A binder for this site has to fit an uneven chemical surface, where acidic side chains lie close to lysines and arginines, alongside a small aliphatic patch and a tryptophan on a loop. Covering charged groups costs them their contact with water, and a partner that suits one may repel its neighbour. The target was a putative serine/threonine protein kinase from Aquificaceae, possibly a single domain of it, and the binder was a nanobody.

Target sequence: MRFEEFKSSLENLEKIGEGWRGIVYKAVYNSKQVAVKVAKSPEKEHAIRKEAEILNALKGNHNFPQILVVGEDFFVYEYVEGTPFEKLNLTQKEKLLVYSKLLDIAYYLDSIGISRDEFHDLRKNLLIKSDGNLCLMDFDRATFGKGHNLTQFLQLLRREGLITHEEAISLGKEYRKEPKKTYLHLKTLLERLVQEAT

Starting nanobody: QVQLQESGGGLVQAGGSLRLSCAASGTISSIKYMGWYRQAPGKEREFVAAIESNGKLHYADSVKGRFTISRDNAKNTVYLQMNSLKPEDTAVYYCAVEVYNAEYGVDNEYWGQGTQVTVSS

Every verdict on binding here, like every structure, was computed rather than measured. Each design was made from the best one so far, called the reference, and compared with it.

In the starting model, the nanobody's CDR1 reached target K124, D138 and D140, while CDR2 met target D117, E118 and R141. CDR3 ran along the target's I16 to G19 stretch, and all three loops touched target W20.

The first design, K32→S + V106→I, sharply underperformed in silico. Binder K32 in CDR1 had formed salt bridges with target D138 and D140, and V106 in CDR3 had rested against target I16, G17 and V24. Serine cannot replace that positive charge, and isoleucine needs more room. With no reliable pose for the variant, either could have been responsible.

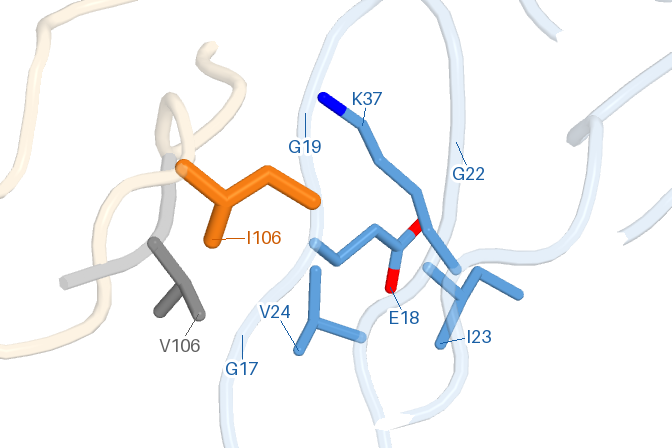
The V106→I change is shown with the old side chain in gray, the new one in orange, and target residues including G17, V24 and K37 in blue. Dashes in these pictures mark polar contacts in a single prediction; the description keeps to bonds found in a majority of the models.

With Y100→H + D107→K, both in CDR3, predicted affinity fell steeply. The tyrosine had lain against target K124, N125 and D138, while the aspartate had shared a backbone hydrogen bond with target E18 and sat near target D138 and D140. Lysine looks suited to those acids, but no dependable pose emerged. Its length or the smaller ring at position 100 may have outweighed any attraction.

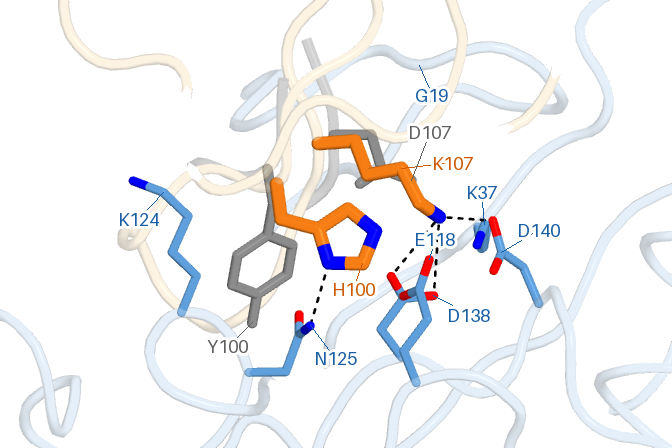
D107→K and Y100→H are shown with target K124, N125, D138 and D140.

V106→L alone was predicted to be strongly deleterious. The complex could no longer be modelled with confidence, although leucine is hydrophobic like the valine it replaced. This suggests that the patch formed by target I16, G17 and V24 is selective for shape and favors a compact side chain.

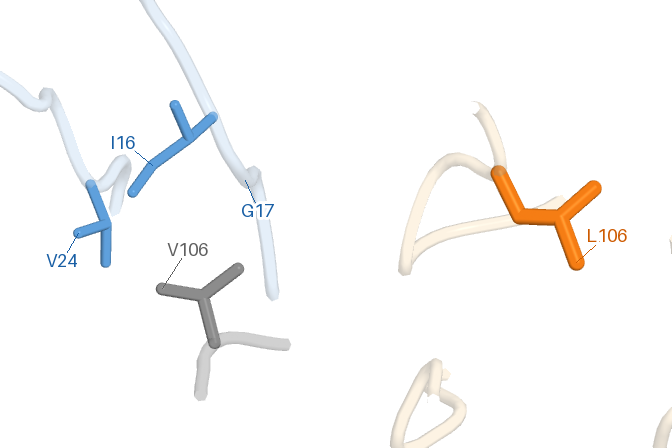
V106→L is laid onto the earlier design's pose beside target I16, G17 and V24.

Shortening two CDR3 acids, E103→D + E109→D, had a negative predicted effect. Binder E103 had lacked a steady partner, but E109 had formed a salt bridge with target K40 and a backbone hydrogen bond with target E18. Aspartate may have fallen short of the lysine, though the variant's placement was too uncertain to tell.

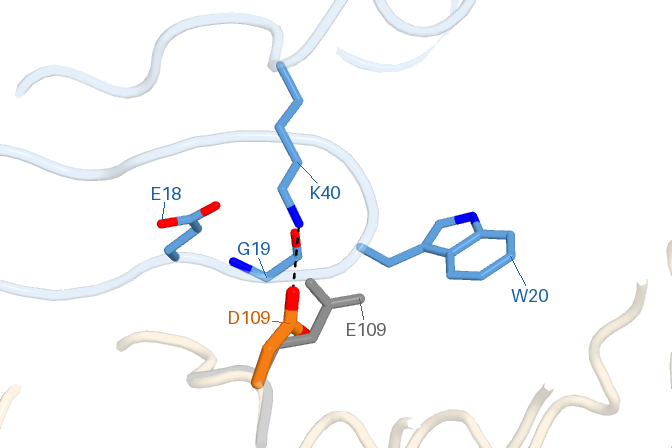
E109→D is shown with target E18, G19, W20 and K40.

S29→W + S53→N was expected to reduce affinity greatly. Binder S29 in CDR1 had hydrogen-bonded to target K124, and S53 in CDR2 to target E118 and R141. Larger side chains might have disrupted these close polar contacts, but there was no trustworthy pose to check. The starting nanobody remained the reference.

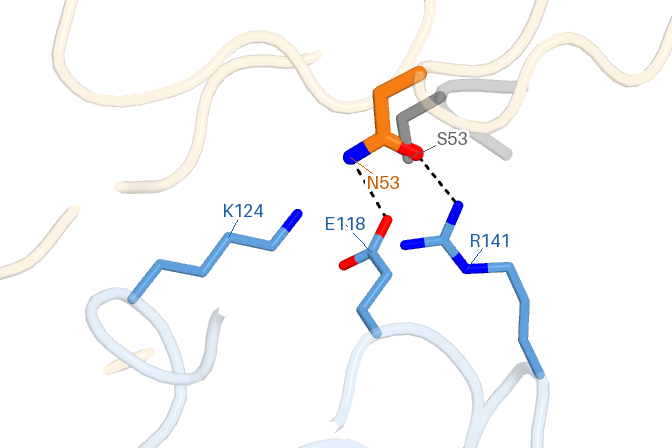
S53→N appears beside target E118, K124 and R141.

With Y104→S + D107→G in CDR3, predicted affinity rose. Position 104 only grazed target I16 and Y79, before and after. Glycine at 107 kept the backbone hydrogen bond to target E18 while removing a carboxylate from beside target D138 and D140, so relief of repulsion is a plausible explanation, although neither change was tested alone. Elsewhere, binder S29 gained a backbone hydrogen bond to target K124 and binder E52 a salt bridge to target R21, while some packing was lost. This design became the reference.

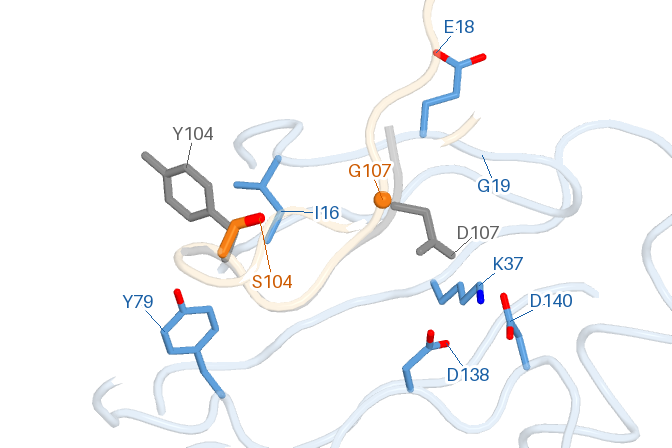
D107→G and Y104→S are shown with target I16, E18, Y79, D138 and D140.

E103→D + G107→D underperformed that reference in silico. Binder E103 had by now acquired a salt bridge with target K87, which aspartate preserved. The restored D107 again sat near target D138 and D140, and binder S29 lost its backbone bond. This supported the repulsion argument, though the change at 103 may also have contributed.

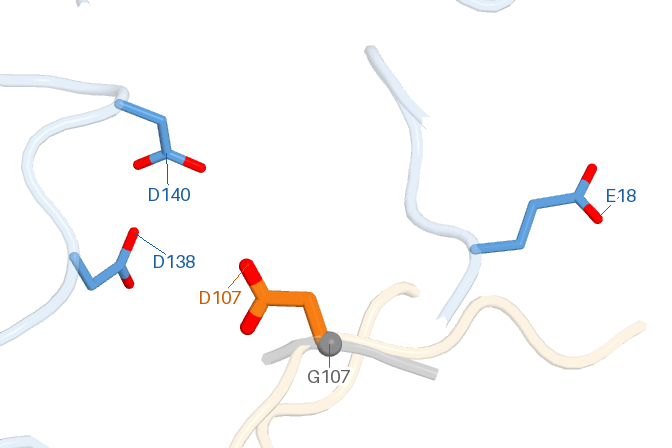
G107→D is shown with target E18, D138 and D140.

For E103→R + N108→Q, the predicted effect was negative. Arginine gave up the salt bridge to target K87 and only brushed target G82 and P84, while either amide at 108 made little contact with the target. Losing the charge pair seems the likelier cause, although binder Y100 also lost its packing against target D138.

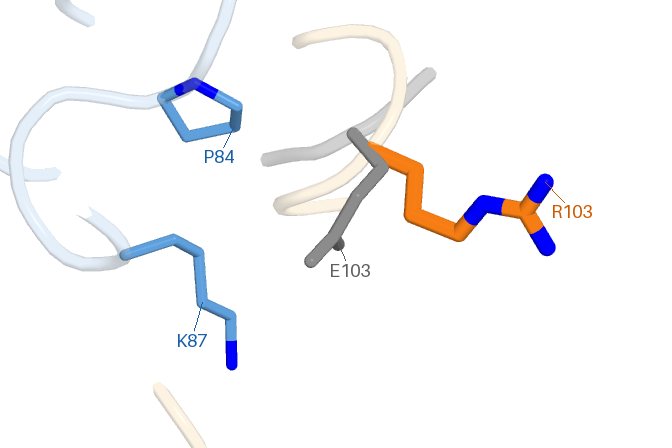
E103→R appears with target P84 and K87.

Y33→Q + N54→R was predicted to be neutral. In CDR1, glutamine lay against target W20 as tyrosine had. In CDR2, arginine replaced a hydrogen bond to target D117 with a salt bridge, but brought its charge close to target R141. The pose shifted, and binder Y37 met target W20 as binder H58 left it. Gains and losses may have cancelled, and neither change was kept.

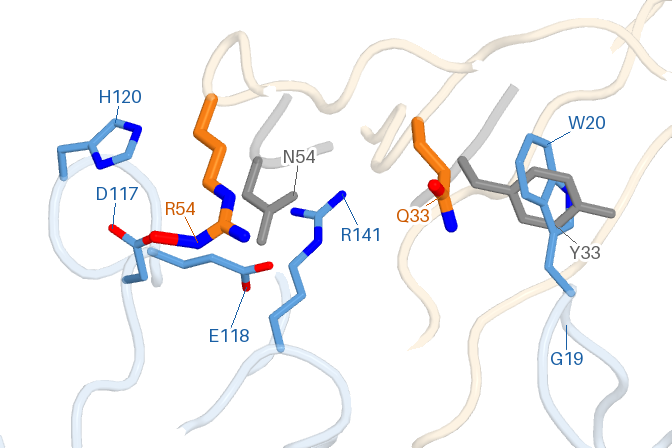
N54→R and Y33→Q are shown with target W20, D117, E118 and R141.

The single change S53→Y outperformed the reference in silico and was carried forward. Serine's hydrogen bonds to target E118 and R141 gave way to tyrosine packing against R141. An aromatic ring can lie along arginine's flat guanidinium group, which may be worth more than hydrogen bonds that water can also supply. The gain came even though binder E52 lost its bridge to target R21 and binder N54 its contact with target R141.

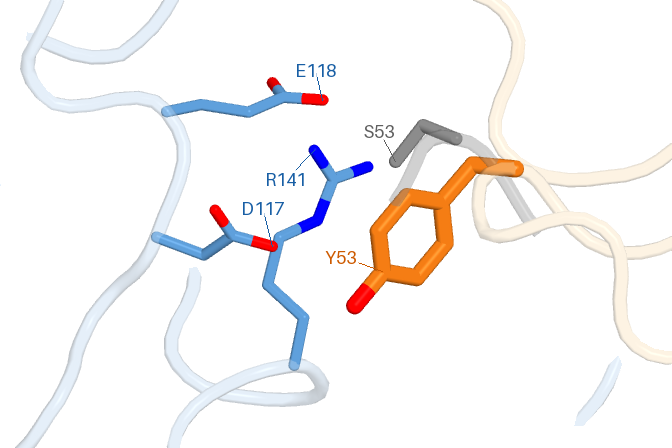
S53→Y is shown with target D117, E118 and R141.

Under S30→H + E98→T, predicted affinity dropped sharply. Binder S30 in CDR1 had touched target K124, and E98 in CDR3 had lain against target G19 and hydrogen-bonded to the backbone of target W20. Threonine is probably too short for that bond, and histidine may have crowded the lysine, but the variant had no well-defined pose.

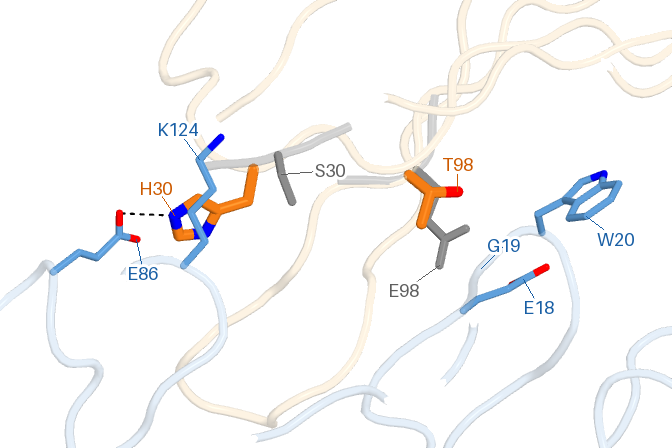
E98→T and S30→H appear with target G19, W20, E86 and K124.

A102→Q + S104→L in CDR3 was expected to enhance affinity. Alanine had simply rested against target P84 and E86. Glutamine kept the proline contact and added hydrogen bonds to target E86 and the backbone of target K124, a good use of a long, neutral amide. Leucine, like serine, only skimmed target I16 and Y79. The contacts point toward glutamine without isolating its effect, and both changes entered the reference.

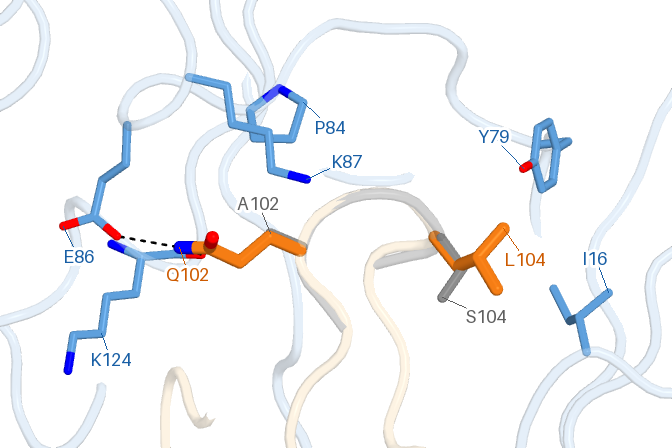
A102→Q and S104→L are shown with target I16, Y79, P84, E86 and K124.

The CDR2 pair Y53→N + H58→L fell far short of the reference in silico. Asparagine hydrogen-bonded to target E118 but gave up the packing against target R141. Leucine still touched target W20, yet binder A50 and E52 no longer nestled against that ring. Both the arginine contact and the enclosure of the tryptophan may have mattered.

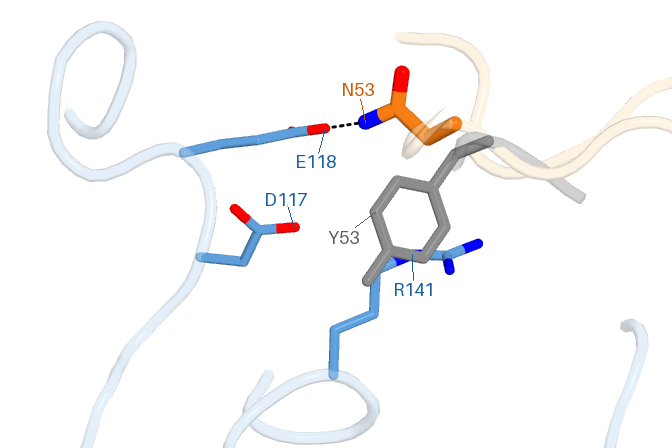
Y53→N appears beside target D117, E118 and R141.

Y53→I + Y100→E had a strongly negative predicted effect. It removed the rings that had covered target R141 and target N125 and D138, respectively, and yielded no credible pose. Glutamate at 100 would probably put a negative charge beside target D138, echoing the problem inferred for binder D107.

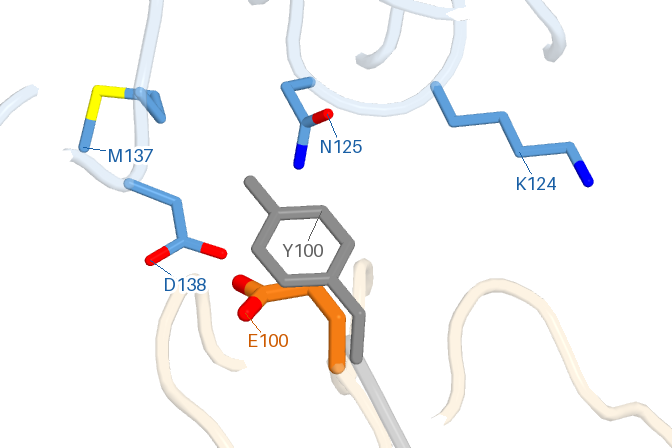
Y100→E is laid onto the earlier design's pose with target K124, N125, M137 and D138.

K32→S + Y53→L was predicted to be highly deleterious. The lysine had paired with target D138 and D140 and the tyrosine had covered target R141, and without them the binder could not be placed reliably. Both designs containing K32→S fared very poorly, which suggests that the charge matters, although each carried a second change.

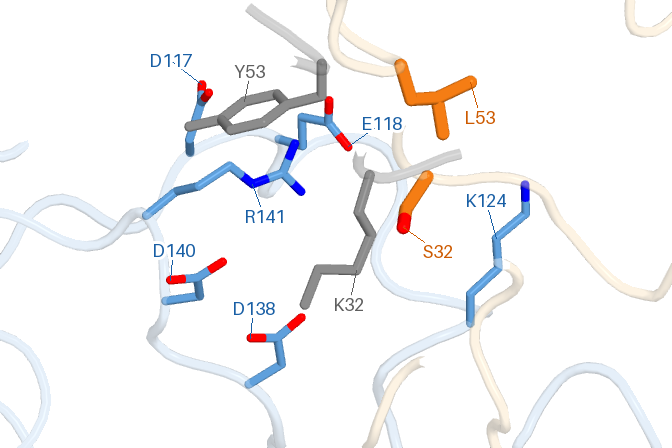
K32→S and Y53→L are shown with target E118, D138, D140 and R141.

The best design overall carried S53→Y + A102→Q + Y104→L + D107→G relative to the start. Its interface was modelled with confidence, and it far outperformed the starting nanobody in silico.

Final nanobody: QVQLQESGGGLVQAGGSLRLSCAASGTISSIKYMGWYRQAPGKEREFVAAIEYNGKLHYADSVKGRFTISRDNAKNTVYLQMNSLKPEDTAVYYCAVEVYNQELGVGNEYWGQGTQVTVSS

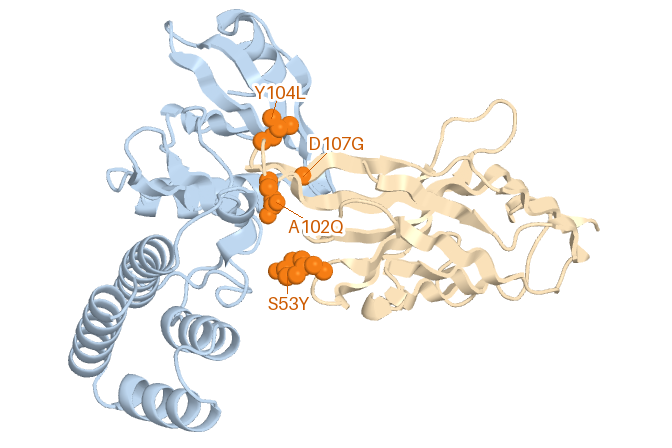
The whole final complex is shown with the target in pale blue, the binder in pale orange, and side chains that differ from the start as orange spheres.

For this target, the predictions favor a binder that meets the acidic D138 and D140 with a lysine at position 32 and keeps its own acids away, with glycine at 107 and tyrosine at 100. They favor tyrosine at 53 against target R141 and a compact valine at 106 against target I16 and V24, the two preferences supported by single changes. Target W20 is best kept surrounded, here by binder Y33, F47, A50, E52 and H58, with binder E98 reaching its backbone.

Along CDR3, the models favor polar side chains with enough reach: glutamine at 102 for target E86, and glutamates at 103 and 109 for target K87 and K40. Binder positions 107 and 109 also pair with the backbone of target E18, whereas 104 makes little contact. The predictions argue against leucine at 106 and, less directly, against acids at 100 or 107, a reversed charge at 103, shorter side chains at 98 or 109, and giving up the lysine at 32 or the ring at 53.